The target is a porin from Vogesella, and the sequence used here may represent just one domain of the protein.

Target sequence: MKKAFATAALIGSLFAANAQAIGITYDLVNDGVKHNTNAYAGINIELGNKMVPTLVLGVFDTRVKPNGNTEGGNLSLQVNVLGGVSLGKLKLSYLNGKNDLQGEIGGGYDLSKHAPFASLGINVPYGSVGVDGFSLHDLAPSLTIHSQDEFKRPDTRCQRVAGISGQYFDAQCTQGLI

The site was a largely hydrophobic stretch of strands and adjoining loops. The design set against it was a 68-residue minibinder with two helices.

Starting binder: DDEDEEEALKIIKDFLKKGRKKVLEYQKKMEEAEKKGDKEAMMQAFAEFIAEMIELMKEFDRKMKALQ

This is the structural model for those sequences.
Amino acid sequence: MKKAFATAALIGSLFAANAQAIGITYDLVNDGVKHNTNAYAGINIELGNKMVPTLVLGVFDTRVKPNGNTEGGNLSLQVNVLGGVSLGKLKLSYLNGKNDLQGEIGGGYDLSKHAPFASLGINVPYGSVGVDGFSLHDLAPSLTIHSQDEFKRPDTRCQRVAGISGQYFDAQCTQGLI
Amino acid sequence: DDEDEEEALKIIKDFLKKGRKKVLEYQKKMEEAEKKGDKEAMMQAFAEFIAEMIELMKEFDRKMKALQ
């Protein structure tokens, strides 16, 4: 039943071992940071007795390291559309985490309530969950569905290292030589 | 580019217009279902709304990426 997976793993290991025997040394060098600025659209649903959705427009501005570490910002505007069109929460958040999972902390101003708030949440591809607080007794948990996918990592590159015997190839750097 | 900025604003306005229409339709269906106590109709209205909004979000994303 699992013989096919074991066979594939064995074959893959043999190819990796053979690549390590070439004797030419290349290191995978990843000194880049991918900077992205992405507009997104979404809906926000405040969890509670009335589930009136709001429209969301925003911008993610992120820096992604090769290992996936992600730092950035999220600027968003909620738009109330019942009873006419009016602006709601304007929020600015700091993001920190991995390219597929970030914590968010920030705050903003609710243009309809005329009140500031703090915000805490988690962002994943296509969605987030969070809580906005106007006070310790006025907490608004919410779910956001949005159009932003996983943030992309920078491309890797290979750099030839003038080597002494015994250095190892990174298997990723040897895949394009043959 | 001035043409790219005008197109981005058009994409935003289009999302807001279509999104507002979907929210208003959802709210009407939800209120009607709530008056009847029809929980199944409430769930159906919510599921339809989410599916429709996902399509609007995909359209927004596709159009915005085309400007890059």

Every structure and binding effect described here was computed, and none was measured.

At the start, the binder's first helix laid Ile12, Phe15 and Leu16 against a target patch formed by Ala41, Leu55, Leu57 and Val79. Further along, its Arg20, Val23, Tyr26 and Gln27 covered the target's Pro53, Val81 and Leu82. From the second helix, Phe46, Phe49, Ile50, Met53, Met57 and Phe60 faced the target strand that runs through Ile43, along with nearby residues such as Ile145. Each variant was made from the best design so far, called the template, and was compared with it. Substitutions always refer to the binder.

The predicted verdict on G19M, M57N and D61K together was greatly reduced binding. In the template, the binder's Met57 lay across the target's Gly42, Ile43, Ile145 and His146, while its Gly19 and Asp61 only grazed the target's Leu55 and Ser147, respectively. The variant could not be placed reliably on the target. A polar asparagine may have suited that nonpolar surface poorly, or methionine may have crowded the space left by glycine, but the effects could not be separated.

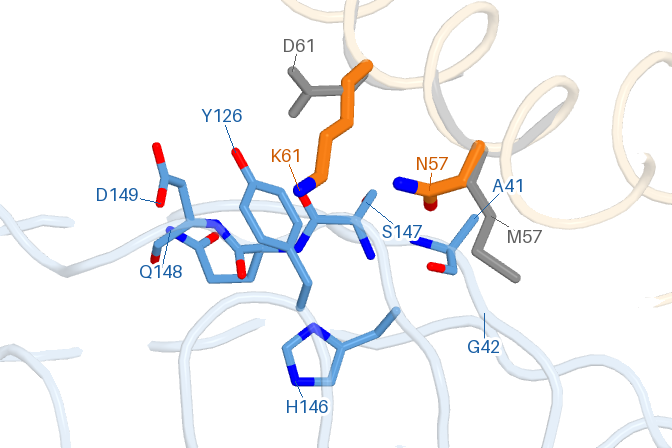
M57N and D61K near the target's Gly42, His146 and Ser147, with the variant overlaid on the earlier pose; old side chains are gray, new ones orange and target residues blue. Dashes in these pictures mark polar contacts in a single prediction; some don't hold up in repeat predictions, and the text doesn't count them.

With F15L, the story was that the design was predicted to bind far worse. The binder's Phe15 had rested on the target's Ala41, Leu55 and Leu57, and with leucine there, no dependable pose emerged. Since leucine is also hydrophobic, the patch probably needed the size or flat shape of the ring.

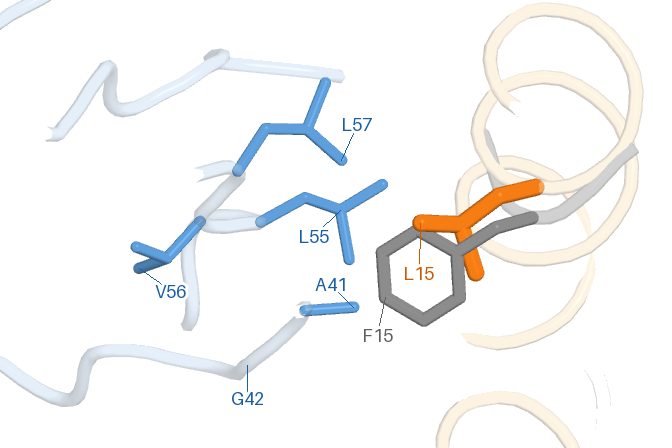
F15L beside the target's Ala41, Leu55 and Leu57.

The consequence of M53Y for complex formation was a large predicted loss. Methionine had touched the target's Ile43. Tyrosine kept that contact, reached the target's Gly42 and Leu55, and hydrogen-bonded to the Gly42 backbone. Elsewhere, however, the binder's Ile12 lost the target's Leu57, and the binder's Met57 lost Ile43. The rigid ring seems to have made its own contacts at its neighbors' expense.

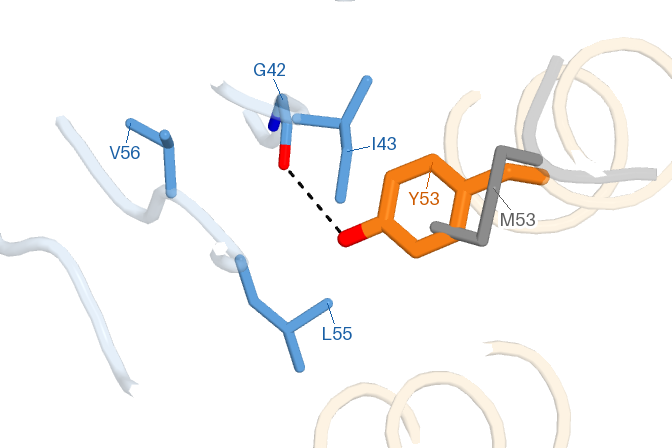
M53Y with the target's Gly42, Ile43 and Leu55.

For R20M, the computed call was no real difference. Arginine had leaned on the target's Val81 and hydrogen-bonded to its backbone. Methionine gave up the bond but touched both Val81 and Val85, and the binder's Leu24 also reached Val81. Extra nonpolar contact plausibly offset the lost bond. The starting design remained the template.

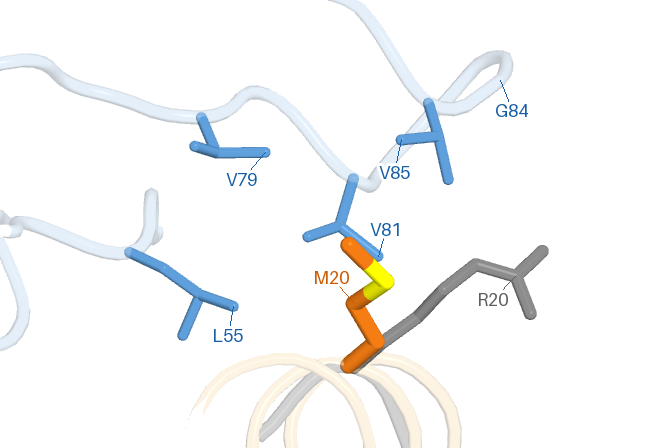
R20M near the target's Val81 and Val85.

The verdict on R20Y, Y26R and F60G was much weaker predicted binding, with no trustworthy pose. Besides replacing the arginine at the target's Val81, this variant removed the binder's Tyr26 ring from the target's Pro53 and its Phe60 ring from the target's Ala39, Tyr40, Ala41 and Leu57. Glycine offers no side chain and tends to destabilize helices, making F60G a reasonable but untested suspect.

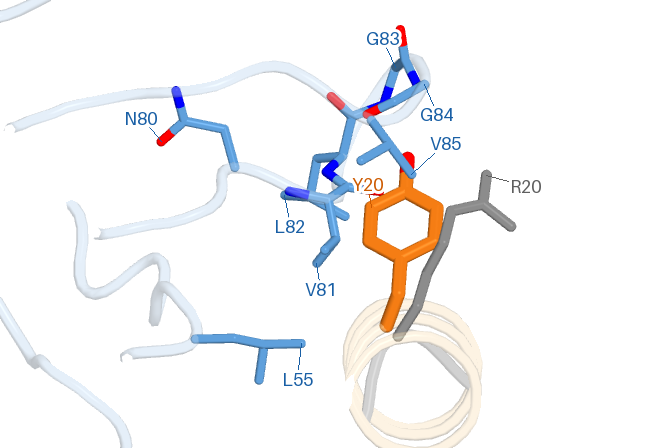
R20Y near the target's Val81 and Val85, with the variant overlaid on the earlier pose.

The variant carrying R20L, F46V and I50L was expected to bind far worse. Leucine at binder position 20 touched the target's Val81 and Val85, as methionine had. The short Val46, however, lost phenylalanine's hold on the target's Ile45 and Met51, and Leu50 only brushed Ile43 and Ile145, where isoleucine had sat firmly against the latter. The binder's Ile12 also lost the target's Leu57. Thinner packing along the second helix was a likely contributor.

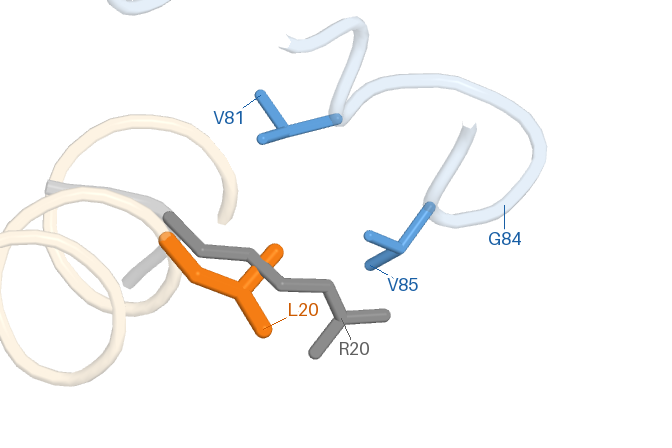
R20L beside the target's Val81 and Val85.

For complex formation, G19M, Q27A and F49L meant a steep predicted loss, and the model settled on no convincing arrangement. The binder's Gln27 had touched the target's Leu82, and its Phe49 had bridged the target's Ile43 and Pro53. Both were shortened, while bulk was again added opposite the target's Leu55. Any of these changes could have spoiled the fit.

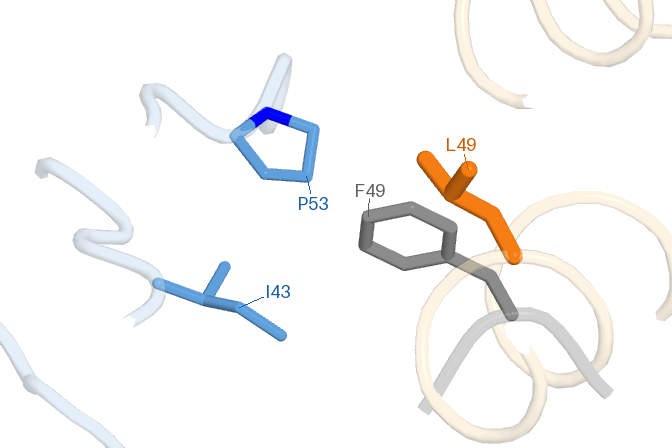
F49L with the target's Ile43 and Pro53.

On F15M, L16F and F49M, the predicted call was far worse, with the pose left uncertain. Flexible chains replaced the rings at binder positions 15 and 49, and a ring replaced the Leu16 that had fitted against the target's Leu55, Leu57 and Val79. All the new residues were hydrophobic, which suggested that shape mattered as well as greasiness.

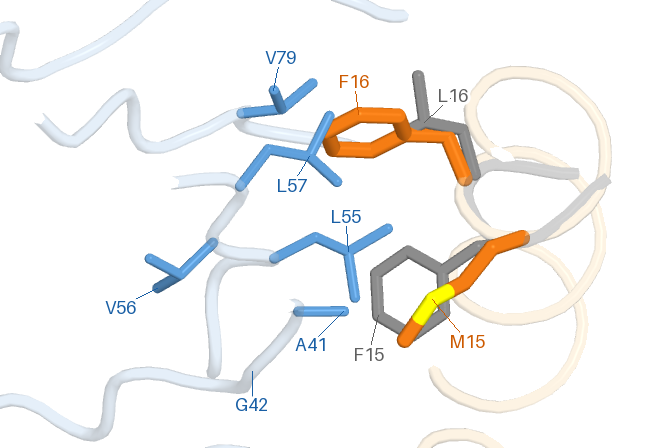
L16F and F15M near the target's Ala41, Leu55, Leu57 and Val79, with the variant overlaid on the earlier pose.

The computed verdict on F15L, R20Q and D61Y was sharply reduced binding, without a credible pose. F15L alone had already done as much, so the missing ring was a sufficient explanation. Little could be learned about glutamine near the target's Val81 or tyrosine near its Ser147.

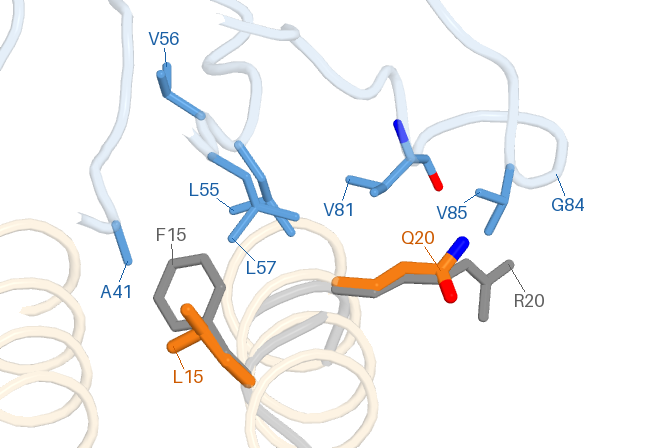
F15L and R20Q near the target's Leu55, Leu57 and Val81, with the variant overlaid on the earlier pose.

Here was how Q27H, F49Y and D61E fared: the variant was predicted to bind much worse. The binder's His27 still touched the target's Leu82, and its Tyr49 still covered Ile43 and Pro53. Its Glu61 gained packing and a hydrogen bond with the target's Ser147, and its Met57 reached Ala41. These contacts did not explain the loss, although placing a tyrosine hydroxyl among nonpolar residues may have carried a cost.

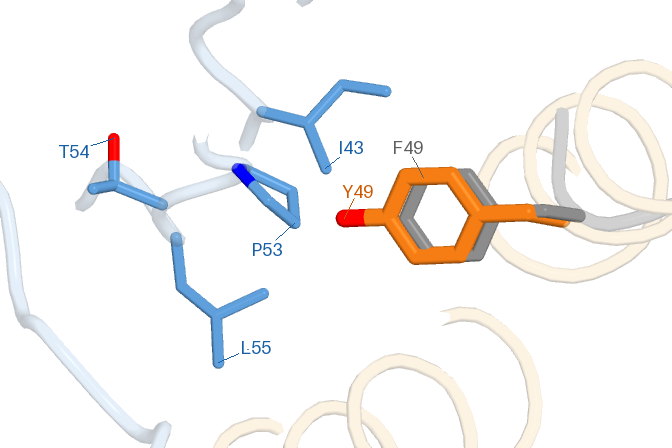
F49Y against the target's Ile43 and Pro53.

The consequence of K28N was a predicted gain in binding. Neither lysine nor asparagine at this position in the first helix made lasting contact with the target, so the contacts offered no explanation. Removing a positive charge may have acted indirectly. This variant became the template.

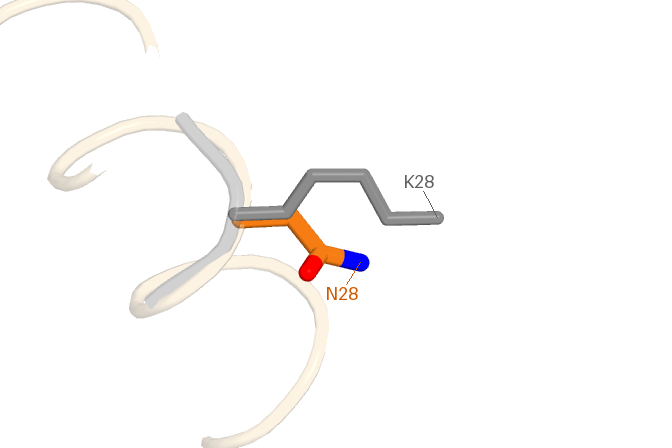
K28N, with no target residue close enough to be drawn.

For L16I, D61H and M64Y, the modelled call was far worse than the new template. The binder's Ile16 kept the target's Leu55 and Leu57 but traded Val79 for Val85. Its His61 merely skimmed the target's Ser147, as aspartate had, and its Tyr64 touched Ala39, as methionine had. The binder's Ile12 lost the target's Leu57, and its Met57 lost a contact with Ser147 present in this template. Isoleucine branches closer to the backbone than leucine and may have shifted the helix, though it was not tested alone.

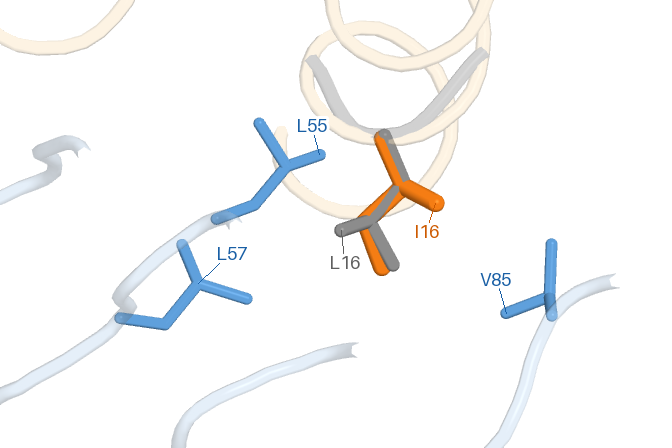
L16I with the target's Leu55, Leu57 and Val85, with the old binder overlaid on the new pose.

The verdict on F15A, L16E and F49Y was a severe drop in predicted binding, and no reliable complex was found. Alanine removed the ring from the patch around the target's Leu55 and Leu57, and glutamate brought a charge to the same patch. Burying an unpaired carboxylate is costly, so both probably hurt. The share due to tyrosine near the target's Ile43 and Pro53 stayed unknown.

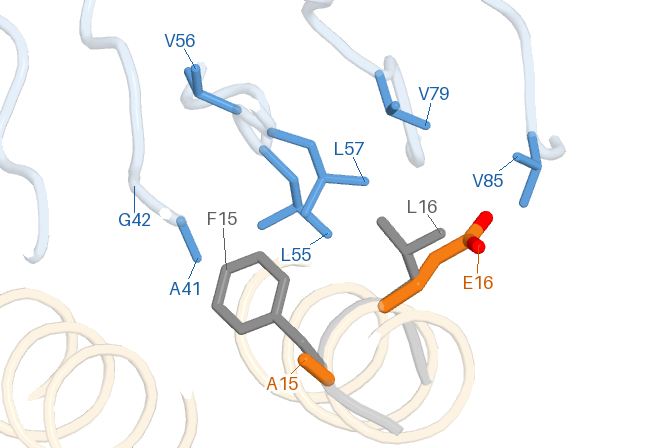
F15A and L16E near the target's Ala41, Leu55, Leu57 and Val79, with the variant overlaid on the earlier pose.

As for K39L, that variant was expected to bind worse. Position 39, in the binder's second helix, had no persistent target contact before or after, so the interface did not account for the result. Leucine may simply have suited a solvent-facing position less well than lysine.

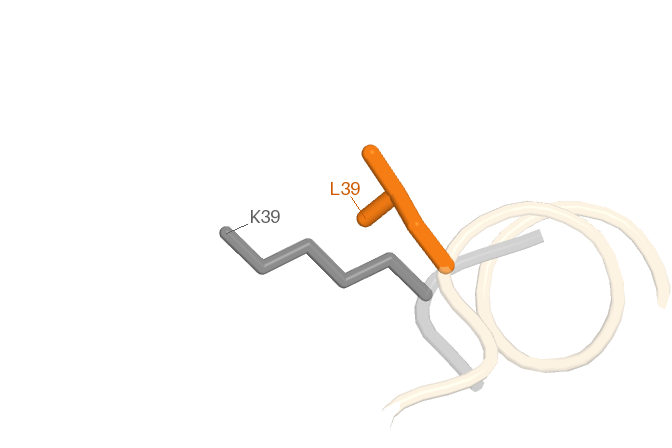
K39L, with no target residue near enough to show.

Together, I11T, Q27D and M57I brought a predicted gain in complex formation. Binder position 11 stayed clear of the target, and Asp27 touched the target's Leu82 as glutamine had. The binder's Ile57 kept the target's Gly42, Ile145, His146 and Ser147 while exchanging Ile43 for Ala41. The binder's Asp61 now settled against Ser147, and its Met64 left the target's Ala39. Compact, nonpolar isoleucine may have fitted the small Ala41 and Gly42 well, but no substitution could be credited individually. All three passed into the template.

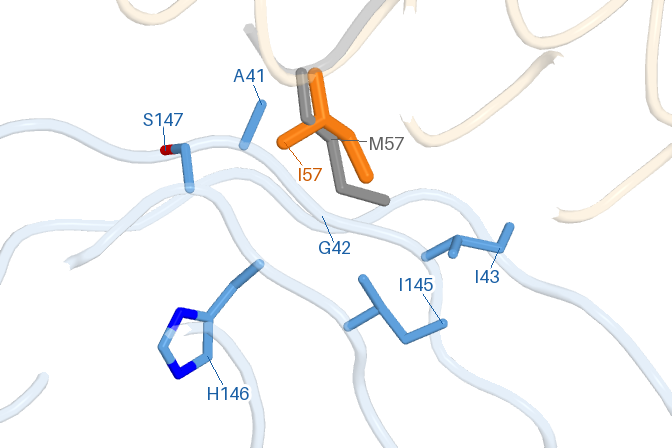
M57I among the target's Ala41, Gly42, Ile43, Ile145, His146 and Ser147.

On E31N, K35A and Q44K, the predicted call was essentially no difference. None of the original residues had held the target, and afterwards only the binder's Asn31 made a glancing contact, with the target's Lys50. These positions probably lay too far out to matter much, and the substitutions were not kept.

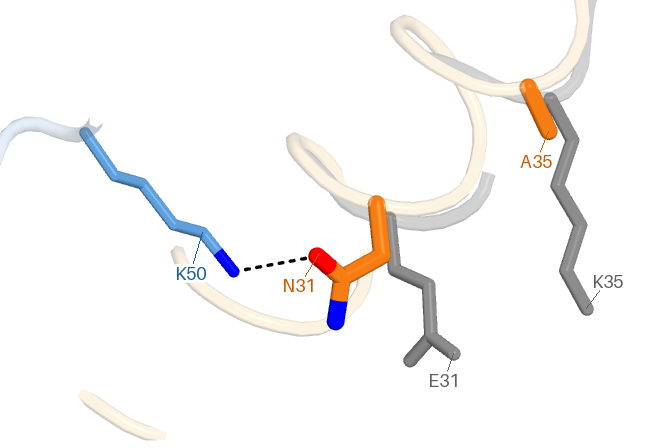
E31N and K35A, with the target's Lys50.

The best design overall therefore carried I11T, Q27D, K28N and M57I. It was predicted to bind far better than the starting design, and its interface was modelled with confidence.

Final binder: DDEDEEEALKTIKDFLKKGRKKVLEYDNKMEEAEKKGDKEAMMQAFAEFIAEMIELIKEFDRKMKALQ

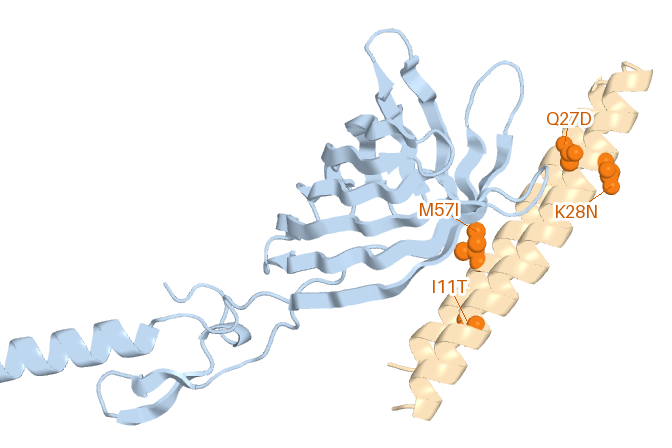
The whole final complex, with the target pale blue, the binder pale orange and the side chains that differ from the start as orange spheres.

For this target, the predictions favored a closely fitted hydrophobic face. The clearest preference was for phenylalanine at binder position 15, over the target's Ala41, Leu55 and Leu57, with Leu16 beside it. Methionine was preferred to tyrosine at binder position 53, against the target's Ile43, and a nonpolar residue, isoleucine in the best design, suited position 57. The binder's aromatic residues at 26, 46, 49 and 60 and its Ile50 also carried the interface, although they were only ever changed in combinations. At the rim, binder position 20 accepted arginine or methionine against the target's Val81, and aspartates at 27 and 61 sat against the target's Leu82 and Ser147. The predictions argued against shrinking the rings, crowding the interface or putting charge on the hydrophobic patch, and an added hydrogen bond did not by itself make a better design. Away from the interface, they favored asparagine at binder position 28 and lysine over leucine at 39.